Client: The target is the organic hydroperoxide resistance transcriptional regulator from Burkholderiales.

Target sequence: MLEAELRRLAAFRVALRQFEFFSEQVSGKLGLTSQQYQALLVTLGDEGAVPFTLKVLAQKLNIKHNSAVGLVDRIEQLGLVVRRSCEDDRRSVRVELTARGKMVLNQLAIQHRRELHRVAPEFGRYFRHFARTVDETEWREPPRRGRKPAA

Starting minibinder: MSDEEHLILFLRTVKEGAKLVDDVKEGKITAEEAKKRLRKGTKDFFRRSTSATFDWLAYIALMVLEIFVDENS

The predicted pose of the binder on its target:
């Protein structure tokens, strides 16, 4: 049962690798490496009471802190993000999308959506199949990262 | 957070999103409201996830569901 779900996920991951190649081509035409695009995408989650920090970025990308510093230097030089210090924690550095960074992500989203229109029925079948097999009674939702919201 | 925990969180997120597509088909909510909730679901996934790989997967999945919302509006 769980093994069959993992096999379906593995097959889906192969299909995603083909879409990933498309994604690399379109981001490359905008002058972005695959890692730079991925960094911008995960920065998209910067909202609410949980600040998106350089530490969080390094964790999500599974890279060393110094590598994340260099990566952010490069995308900041492109005008796509800015650094902000956290007054509550002077060692924490927030990473925030600029207006241009949001515009670039929107341009990429339009191109990705267009390509997904061509393959959406196939991906829809994968997603619906996977969703039917979830046993919600055996799962506890993990806590959100960072500081907790006020009660 | 383990790969198995990411997988289950992803599947629950997709299940909730698929219900929104059905709600649009049934006229229970508008396409605009459904897409707003799908985008919120993506942000909620990002806040829980510790993996850019699963973030990418969730982003793609919810974008596909957004396409289905438009097709059923």
């Amino acid at each position: 049962m769980l093994e069959a779900e993992l096999r379906r996920l593995a097959a889906f991951r192969v299909a995603l690798r083909q879409f990933e190649f498309f994604s690399e081509q379109v981001s490359g035409k905008l002058g972005l490496t695959s890692q730079q695009y991925q960094a911008l995408l995960v920065t998209l989650g910067d909202e609410g009471a949980v600040p998106f920090t350089l530490k969080v970025l390094a964790q999500k990308l599974n890279i060393k802190h110094n590598s994340a510093v260099g990566l952010v230097d490069r995308i900041e030089q492109l005008g796509l993000v800015v650094r902000r210090s956290c007054e509550d924690d002077r060692r924490s550095v927030r990473v925030e999308l600029t207006a241009r960074g949001k515009m670039v992500l929107n341009q990429l989203a339009i191109q990705h959506r267009r390509e997904l229109h061509r393959v959406a029925p196939e991906f829809g079948r994968y997603f619906r199949h996977f969703a039917r097999t979830v046993d919600e009674t055996e799962w506890r939702e993990p806590p959100r990262r960072g500081r907790k919201p006020a009660a | 957070m383990s790969d198995e925990e990411h997988l289950i969180l992803f599947l629950r997120t997709v299940k909730e999103g698929a219900k929104l597509v059905d709600d649009v088909k049934e006229g229970k909510i508008t396409a605009e409201e459904a897409k707003k909730r799908l985008r919120k679901g993506t942000k909620d996934f990002f806040r829980r996830s510790t993996s850019a790989t699963f973030d990418w997967l969730a982003y793609i999945a919810l974008m596909v569901l957004e396409i289905f919302v438009d097709e059923n509006s």

Consultant: Every structure and binding effect here is a computed estimate, not a measurement.

Client: The first trial makes E16->K and A18->N in the binder's first helix, where neither original residue has a steady target contact. Do they leave the predicted affinity intact?

Consultant: No, predicted affinity actually increases, and this variant becomes the parent. K16 makes no lasting contact, but N18 rests against target R128 and hydrogen-bonds to it through its own backbone. Binder I8, L9 and L11 also gain packing on target T137, W139 and A131, respectively. The helix may sit more snugly, though neither substitution can be credited alone.

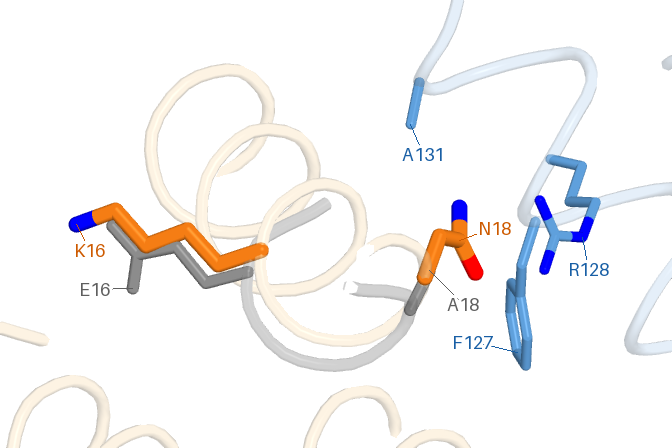
A18->N and E16->K near target F127, R128 and A131, with old side chains gray, new ones orange and target residues blue. In every panel, a dashed line is a polar contact in that particular model; some don't hold up in repeat predictions, and the text doesn't count them.

Client: In that helix, F10 packs on target F127, and L11 on target F130, A131 and V134. What is the expected affinity change for F10->T with L11->A?

Consultant: A decrease, so the parent stays. T10 loses touch with the target, and A11 reaches only V134. The smaller side chains probably leave this hydrophobic patch poorly covered.

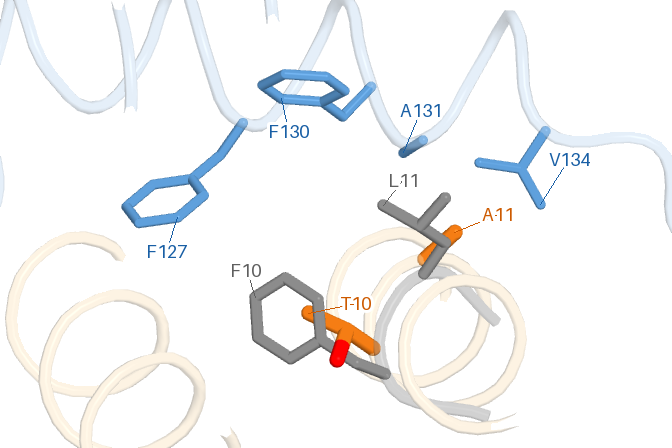
L11->A and F10->T near target F127, F130, A131 and V134.

Client: A52, in the binder's third helix, lies against target K60 and L61, with a backbone hydrogen bond to K60. Could you help me understand the effect of A52->W on target recognition?

Consultant: Predicted recognition looks essentially the same, and the parent is kept. The tryptophan preserves that bond and packs on target Y37, Q38, L41, V42 and L61. Binder D55 loses its packing on V42 and binder N18 its bond to R128, perhaps offsetting the added surface.

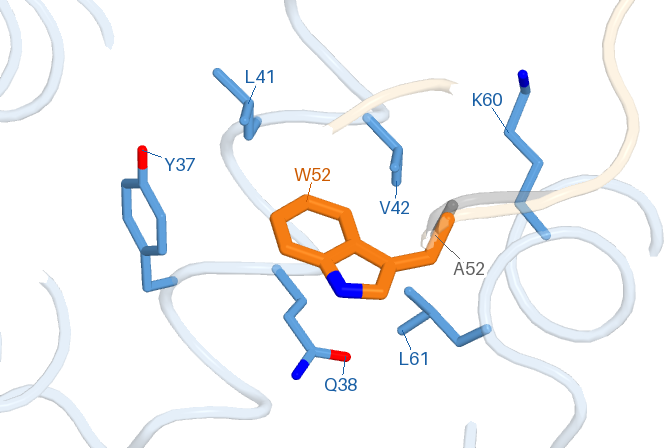
A52->W among target Y37, Q38, L41, V42, K60 and L61.

Client: Binder R48, in the second helix, lies along target E141, P142 and R144, forming a salt bridge to E141 and a hydrogen bond to the P142 backbone. Binder I67, in the third, packs on target L116, H117 and A120. Does R48->M with I67->T weaken or strengthen the association?

Consultant: It is predicted to weaken it greatly, so both are dropped. M48 keeps only packing on R144, and T67 only on H117. Methionine cannot replace arginine's polar bonds, and threonine offers less hydrophobic surface; either loss could be responsible.

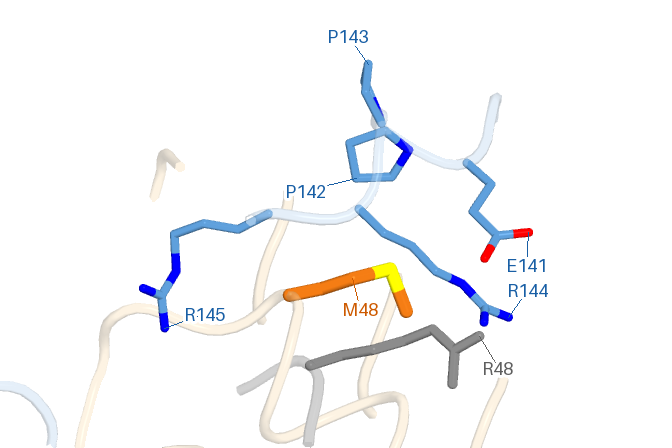
R48->M beside the target stretch from E141 to R145.

Client: E5, in the binder's first helix, grazes target W139. F46, in the second, packs on target G45, and its backbone hydrogen-bonds to target K60. Do E5->L and F46->H make this a weaker binder?

Consultant: No, predicted binding is about unchanged, and so is the choice of parent. L5 has no steady contact. H46 keeps both interactions and adds a backbone bond to target R145, suggesting that the phenyl ring is dispensable.

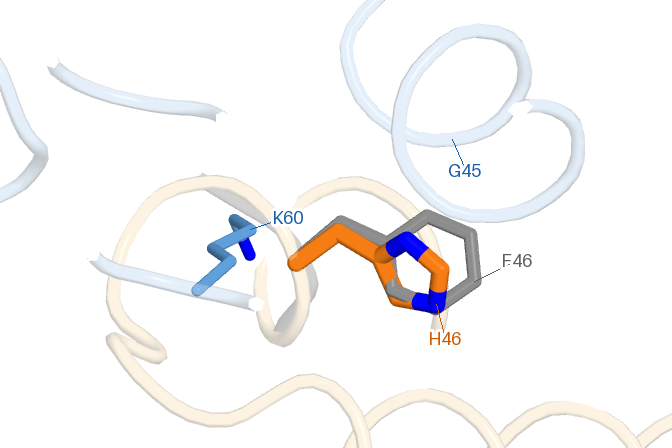
F46->H beside target G45 and K60.

Client: After E5->D alone, at that same glancing contact with target W139, how well does the binder bind?

Consultant: Probably about as well as before, by the prediction, so the parent stands. D5 also just brushes W139, which fits a peripheral position.

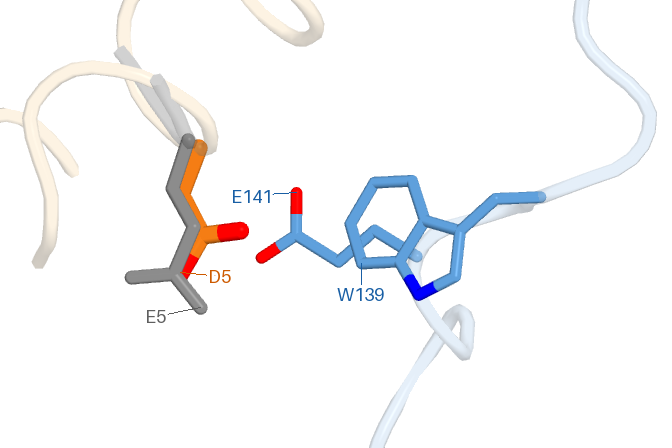
E5->D near target W139 and E141.

Client: V14, in the binder's first helix, packs on target F127. Does V14->Y, together with F46->E beside target G45 and K60, leave affinity intact?

Consultant: No, predicted affinity drops sharply, and neither is kept. Both new residues retain the old contacts, but binder N18 and D22 lose their hold on target R128. The bulky tyrosine might displace the helix, or the glutamate might be unwelcome near target D46; this pair cannot tell us which.

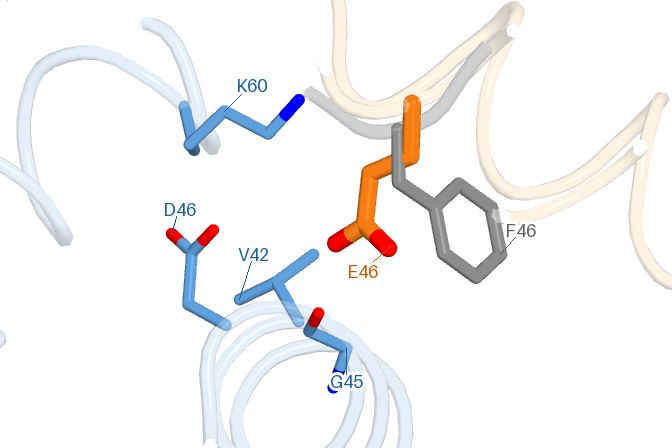
F46->E near target V42, G45, D46 and K60.

Client: The binder's N-terminal M1 packs on target P142. What is the expected affinity change for M1->N?

Consultant: A large decrease, so methionine stays. N1 has no steady contact, and binder I8, L9 and L11 lose their packing on target T137, W139 and A131. Methionine may help hold the target's tail against the first helix, although one terminal contact hardly explains so large an effect.

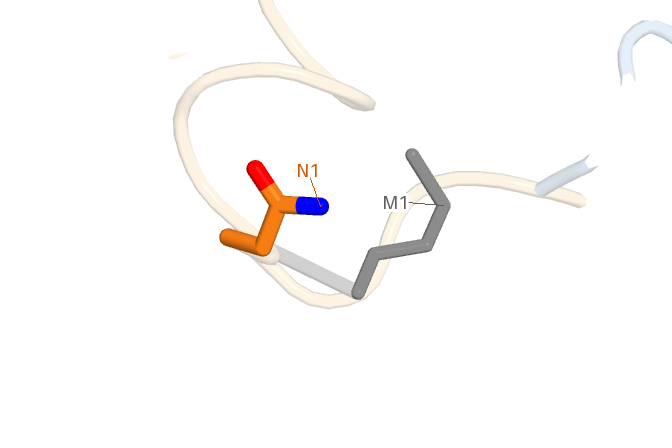
M1->N, with the old binder laid onto the new pose and no target residue close enough to draw.

Client: D55, in the binder's third helix, packs on target V42 and forms a salt bridge with target K60. How does D55->N affect recognition when paired with M1->F, at the P142 contact?

Consultant: Predicted recognition suffers badly, and the parent remains. F1 still touches P142, while the neutral N55 loses both contacts. The missing salt bridge is a plausible cause, but the first helix sheds the same packing as with M1->N, so position 1 may also contribute.

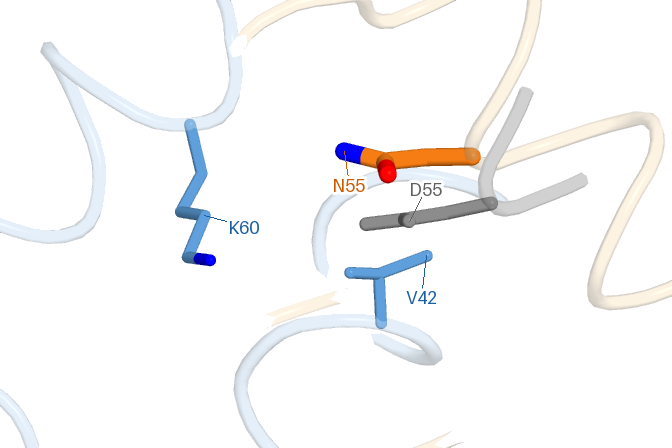
D55->N beside target V42 and K60.

Client: D22, in the binder's first helix, forms a salt bridge with target R128. Does D22->W weaken or strengthen the association?

Consultant: It weakens it greatly in the prediction, and is discarded. W22 finds no steady partner, and other contacts along the helix go, including binder R12's salt bridge to target D135. The aspartate's charge probably helps anchor this helix.

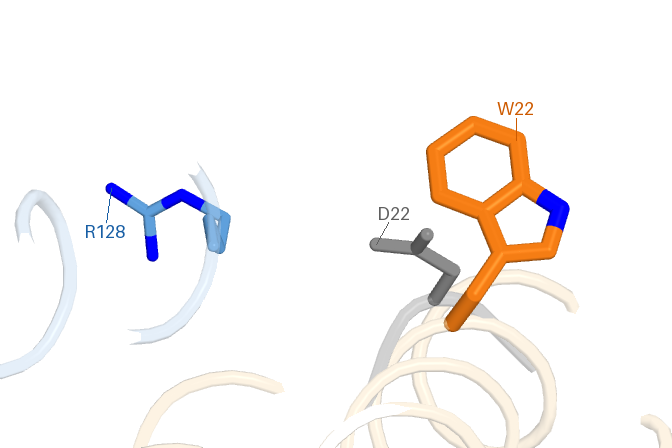
D22->W near target R128.

Client: K15, in the same helix, packs on target V134 and D135, pairs with the charge of D135 and hydrogen-bonds to the target's R132 backbone. Binder S49, in the loop after the second helix, bonds through its backbone to target K60. Do K15->R and S49->L make this a weaker binder?

Consultant: Yes, it is predicted to be far weaker, so the parent is retained. The variant has no reliably modelled binding position, leaving no contacts to explain the result or separate the substitutions.

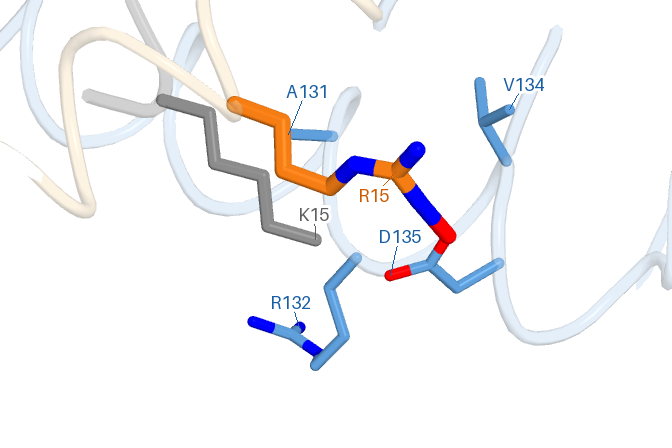
K15->R near target A131, R132, V134 and D135.

Client: After F46->S, which removes the ring lying on target G45, how well does the binder bind?

Consultant: The prediction says about as well as before, and the parent stays. S46 hydrogen-bonds to the G45 backbone and keeps its own backbone bond to target K60. That main-chain contact seems to need no particular side chain.

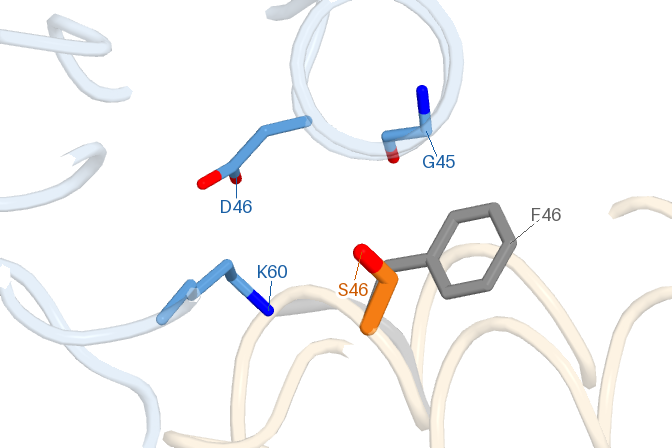
F46->S near target G45, D46 and K60.

Client: K43, in the binder's second helix, skims target E47. F68, in the third, packs on target A120, P121 and G124. Do K43->S and F68->E leave affinity intact?

Consultant: Yes, predicted affinity is intact, with no gain to displace the parent. S43 brushes target G45, and E68 only grazes target A120, G124 and R128. The aromatic packing at position 68 apparently contributes little.

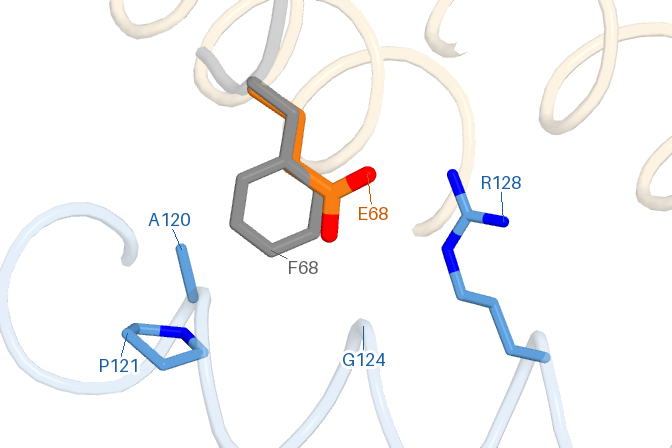
F68->E near target A120, P121, G124 and R128.

Client: What is the expected affinity change for F68->L alone, against that same A120, P121 and G124 surface?

Consultant: An increase, and this becomes the parent. L68 packs only on A120, and binder N18 loses its hydrogen bond to target R128, so the contacts don't explain the gain. Leucine may fit more easily than phenylalanine while keeping a hydrophobic contact that glutamate cannot offer.

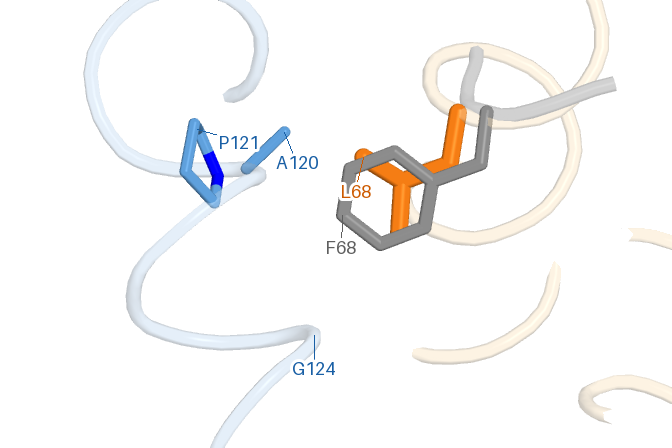
F68->L beside target A120, P121 and G124.

Client: Binder K15 still holds target R132, V134 and D135, and binder S49 still bonds to target K60. Could you explain the effect of K15->L with S49->V on recognition?

Consultant: Predicted recognition suffers severely, so neither is carried forward. L15 touches only target A131, V49 has no steady contact, and binder F10 comes off target F127. Losing the salt bridge and disturbing the loop are both plausible causes.

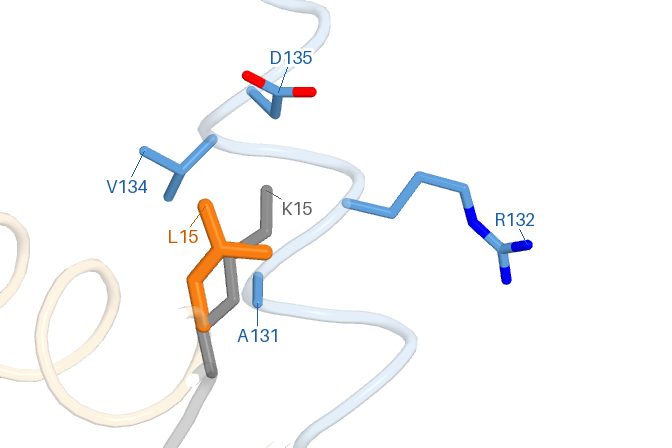
K15->L near target A131, R132, V134 and D135.

Client: Does S49->A alone, at that backbone bond to target K60, weaken or strengthen the association?

Consultant: It is predicted to weaken it, so serine stays. The bond survives, but binder M1, L9 and R12 lose contacts with target P142, W139 and D135. Serine's hydroxyl may help shape the loop, which would also fit the leucine and valine variants, though the contacts don't show this directly.

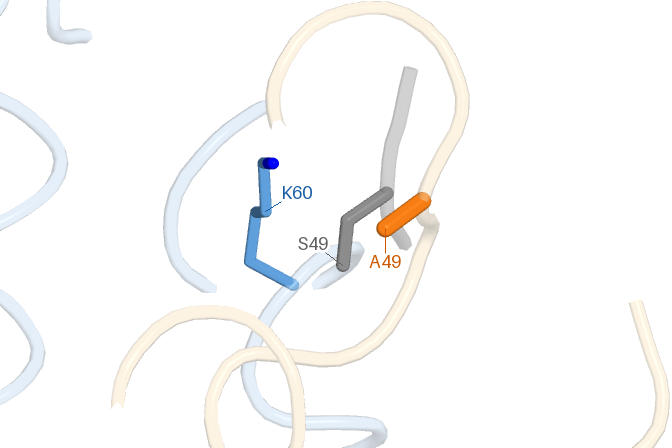
S49->A beside target K60.

Client: Does F46->M, again next to target G45 and K60, make this a weaker binder?

Consultant: No, predicted binding is essentially unchanged, and the parent holds. Methionine reproduces both the packing and the backbone bond, as expected of a tolerant position.

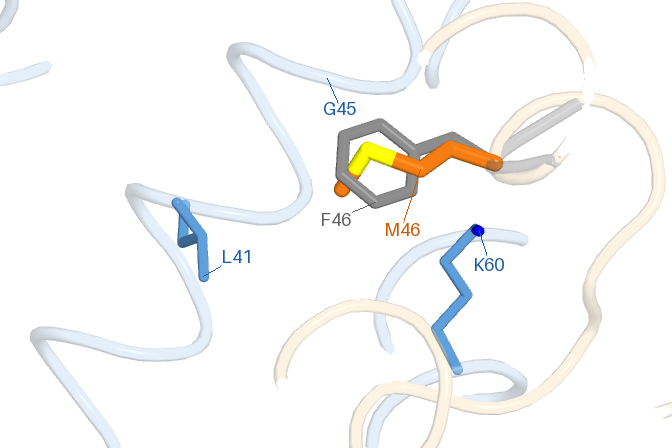
F46->M near target L41, G45 and K60.

Client: In the parent, K43 lightly touches target G45 and E47. After K43->R, how well does the binder bind?

Consultant: Probably about as well as before, according to the prediction, so lysine stays. R43 just grazes G45 and, like serine earlier, seems too peripheral to matter.

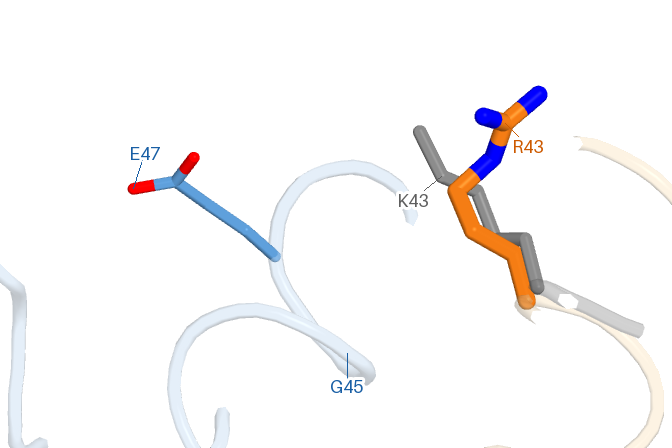
K43->R near target G45 and E47.

Client: R12, in the binder's first helix, packs on target V134 and W139, forms a salt bridge with D135 and hydrogen-bonds to the T137 backbone. Does R12->K, with F46->V beside target G45 and K60, leave affinity intact?

Consultant: Yes, predicted affinity is intact, and the parent is kept. V46 maintains both contacts, while K12 retains only the packing on V134. Arginine's extra interactions therefore appear less important than they look.

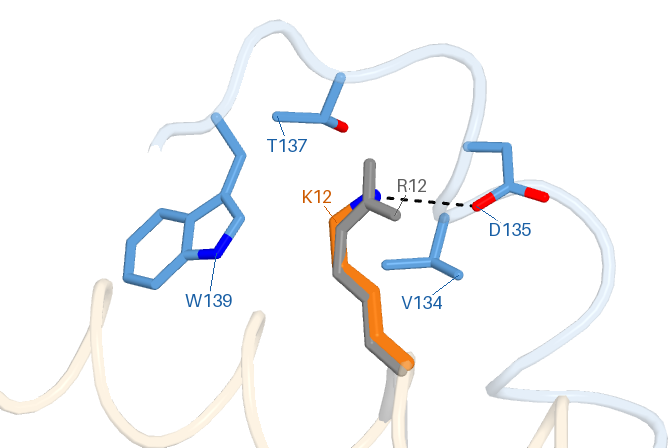
R12->K near target V134, D135, T137 and W139.

Client: Which design comes out best overall?

Consultant: The one carrying E16->K, A18->N and F68->L. It is predicted to bind far better than the start, with a confidently modelled interface.

Final sequence: MSDEEHLILFLRTVKKGNKLVDDVKEGKITAEEAKKRLRKGTKDFFRRSTSATFDWLAYIALMVLEILVDENS

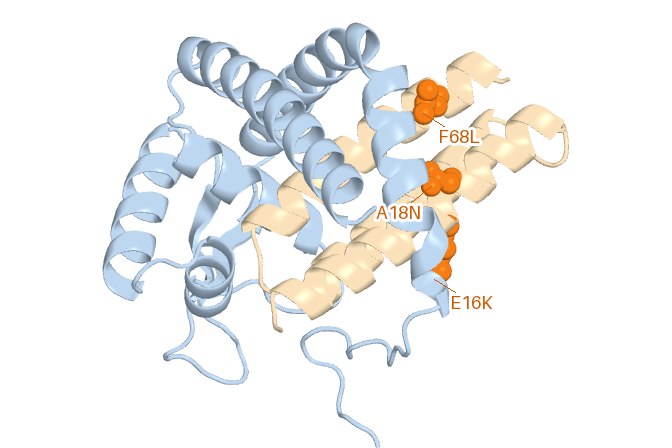
The final complex, with the target pale blue, the binder pale orange and side chains that differ from the start as orange spheres.

Client: What does this target want from a binder?

Consultant: The predictions favor hydrophobic packing from two helices. Binder F10, L11 and V14 cover the target patch from F127 to V134. Binder W56, L57, Y59, I60, M63 and V64 meet target L16, F19, L41, L116 and their neighbours, though those positions were never varied.

Around that core, they favor an acid at binder position 22 for target R128, methionine at 1, serine at 49 and leucine at 68, each supported by a single substitution. Evidence from pairs also supports K15, N18 with K16, R48, D55 and I67, with charges matched to target D135, E141 and K60.

Binder positions 5, 43 and 46 look permissive, although glutamate at 46 remains in doubt. The predictions disfavor shrinking F10 and L11 together, enlarging V14 alongside that glutamate, and replacing D22 or S49 with hydrophobic residues. Extra contact alone, as with tryptophan at 52, brings no predicted gain.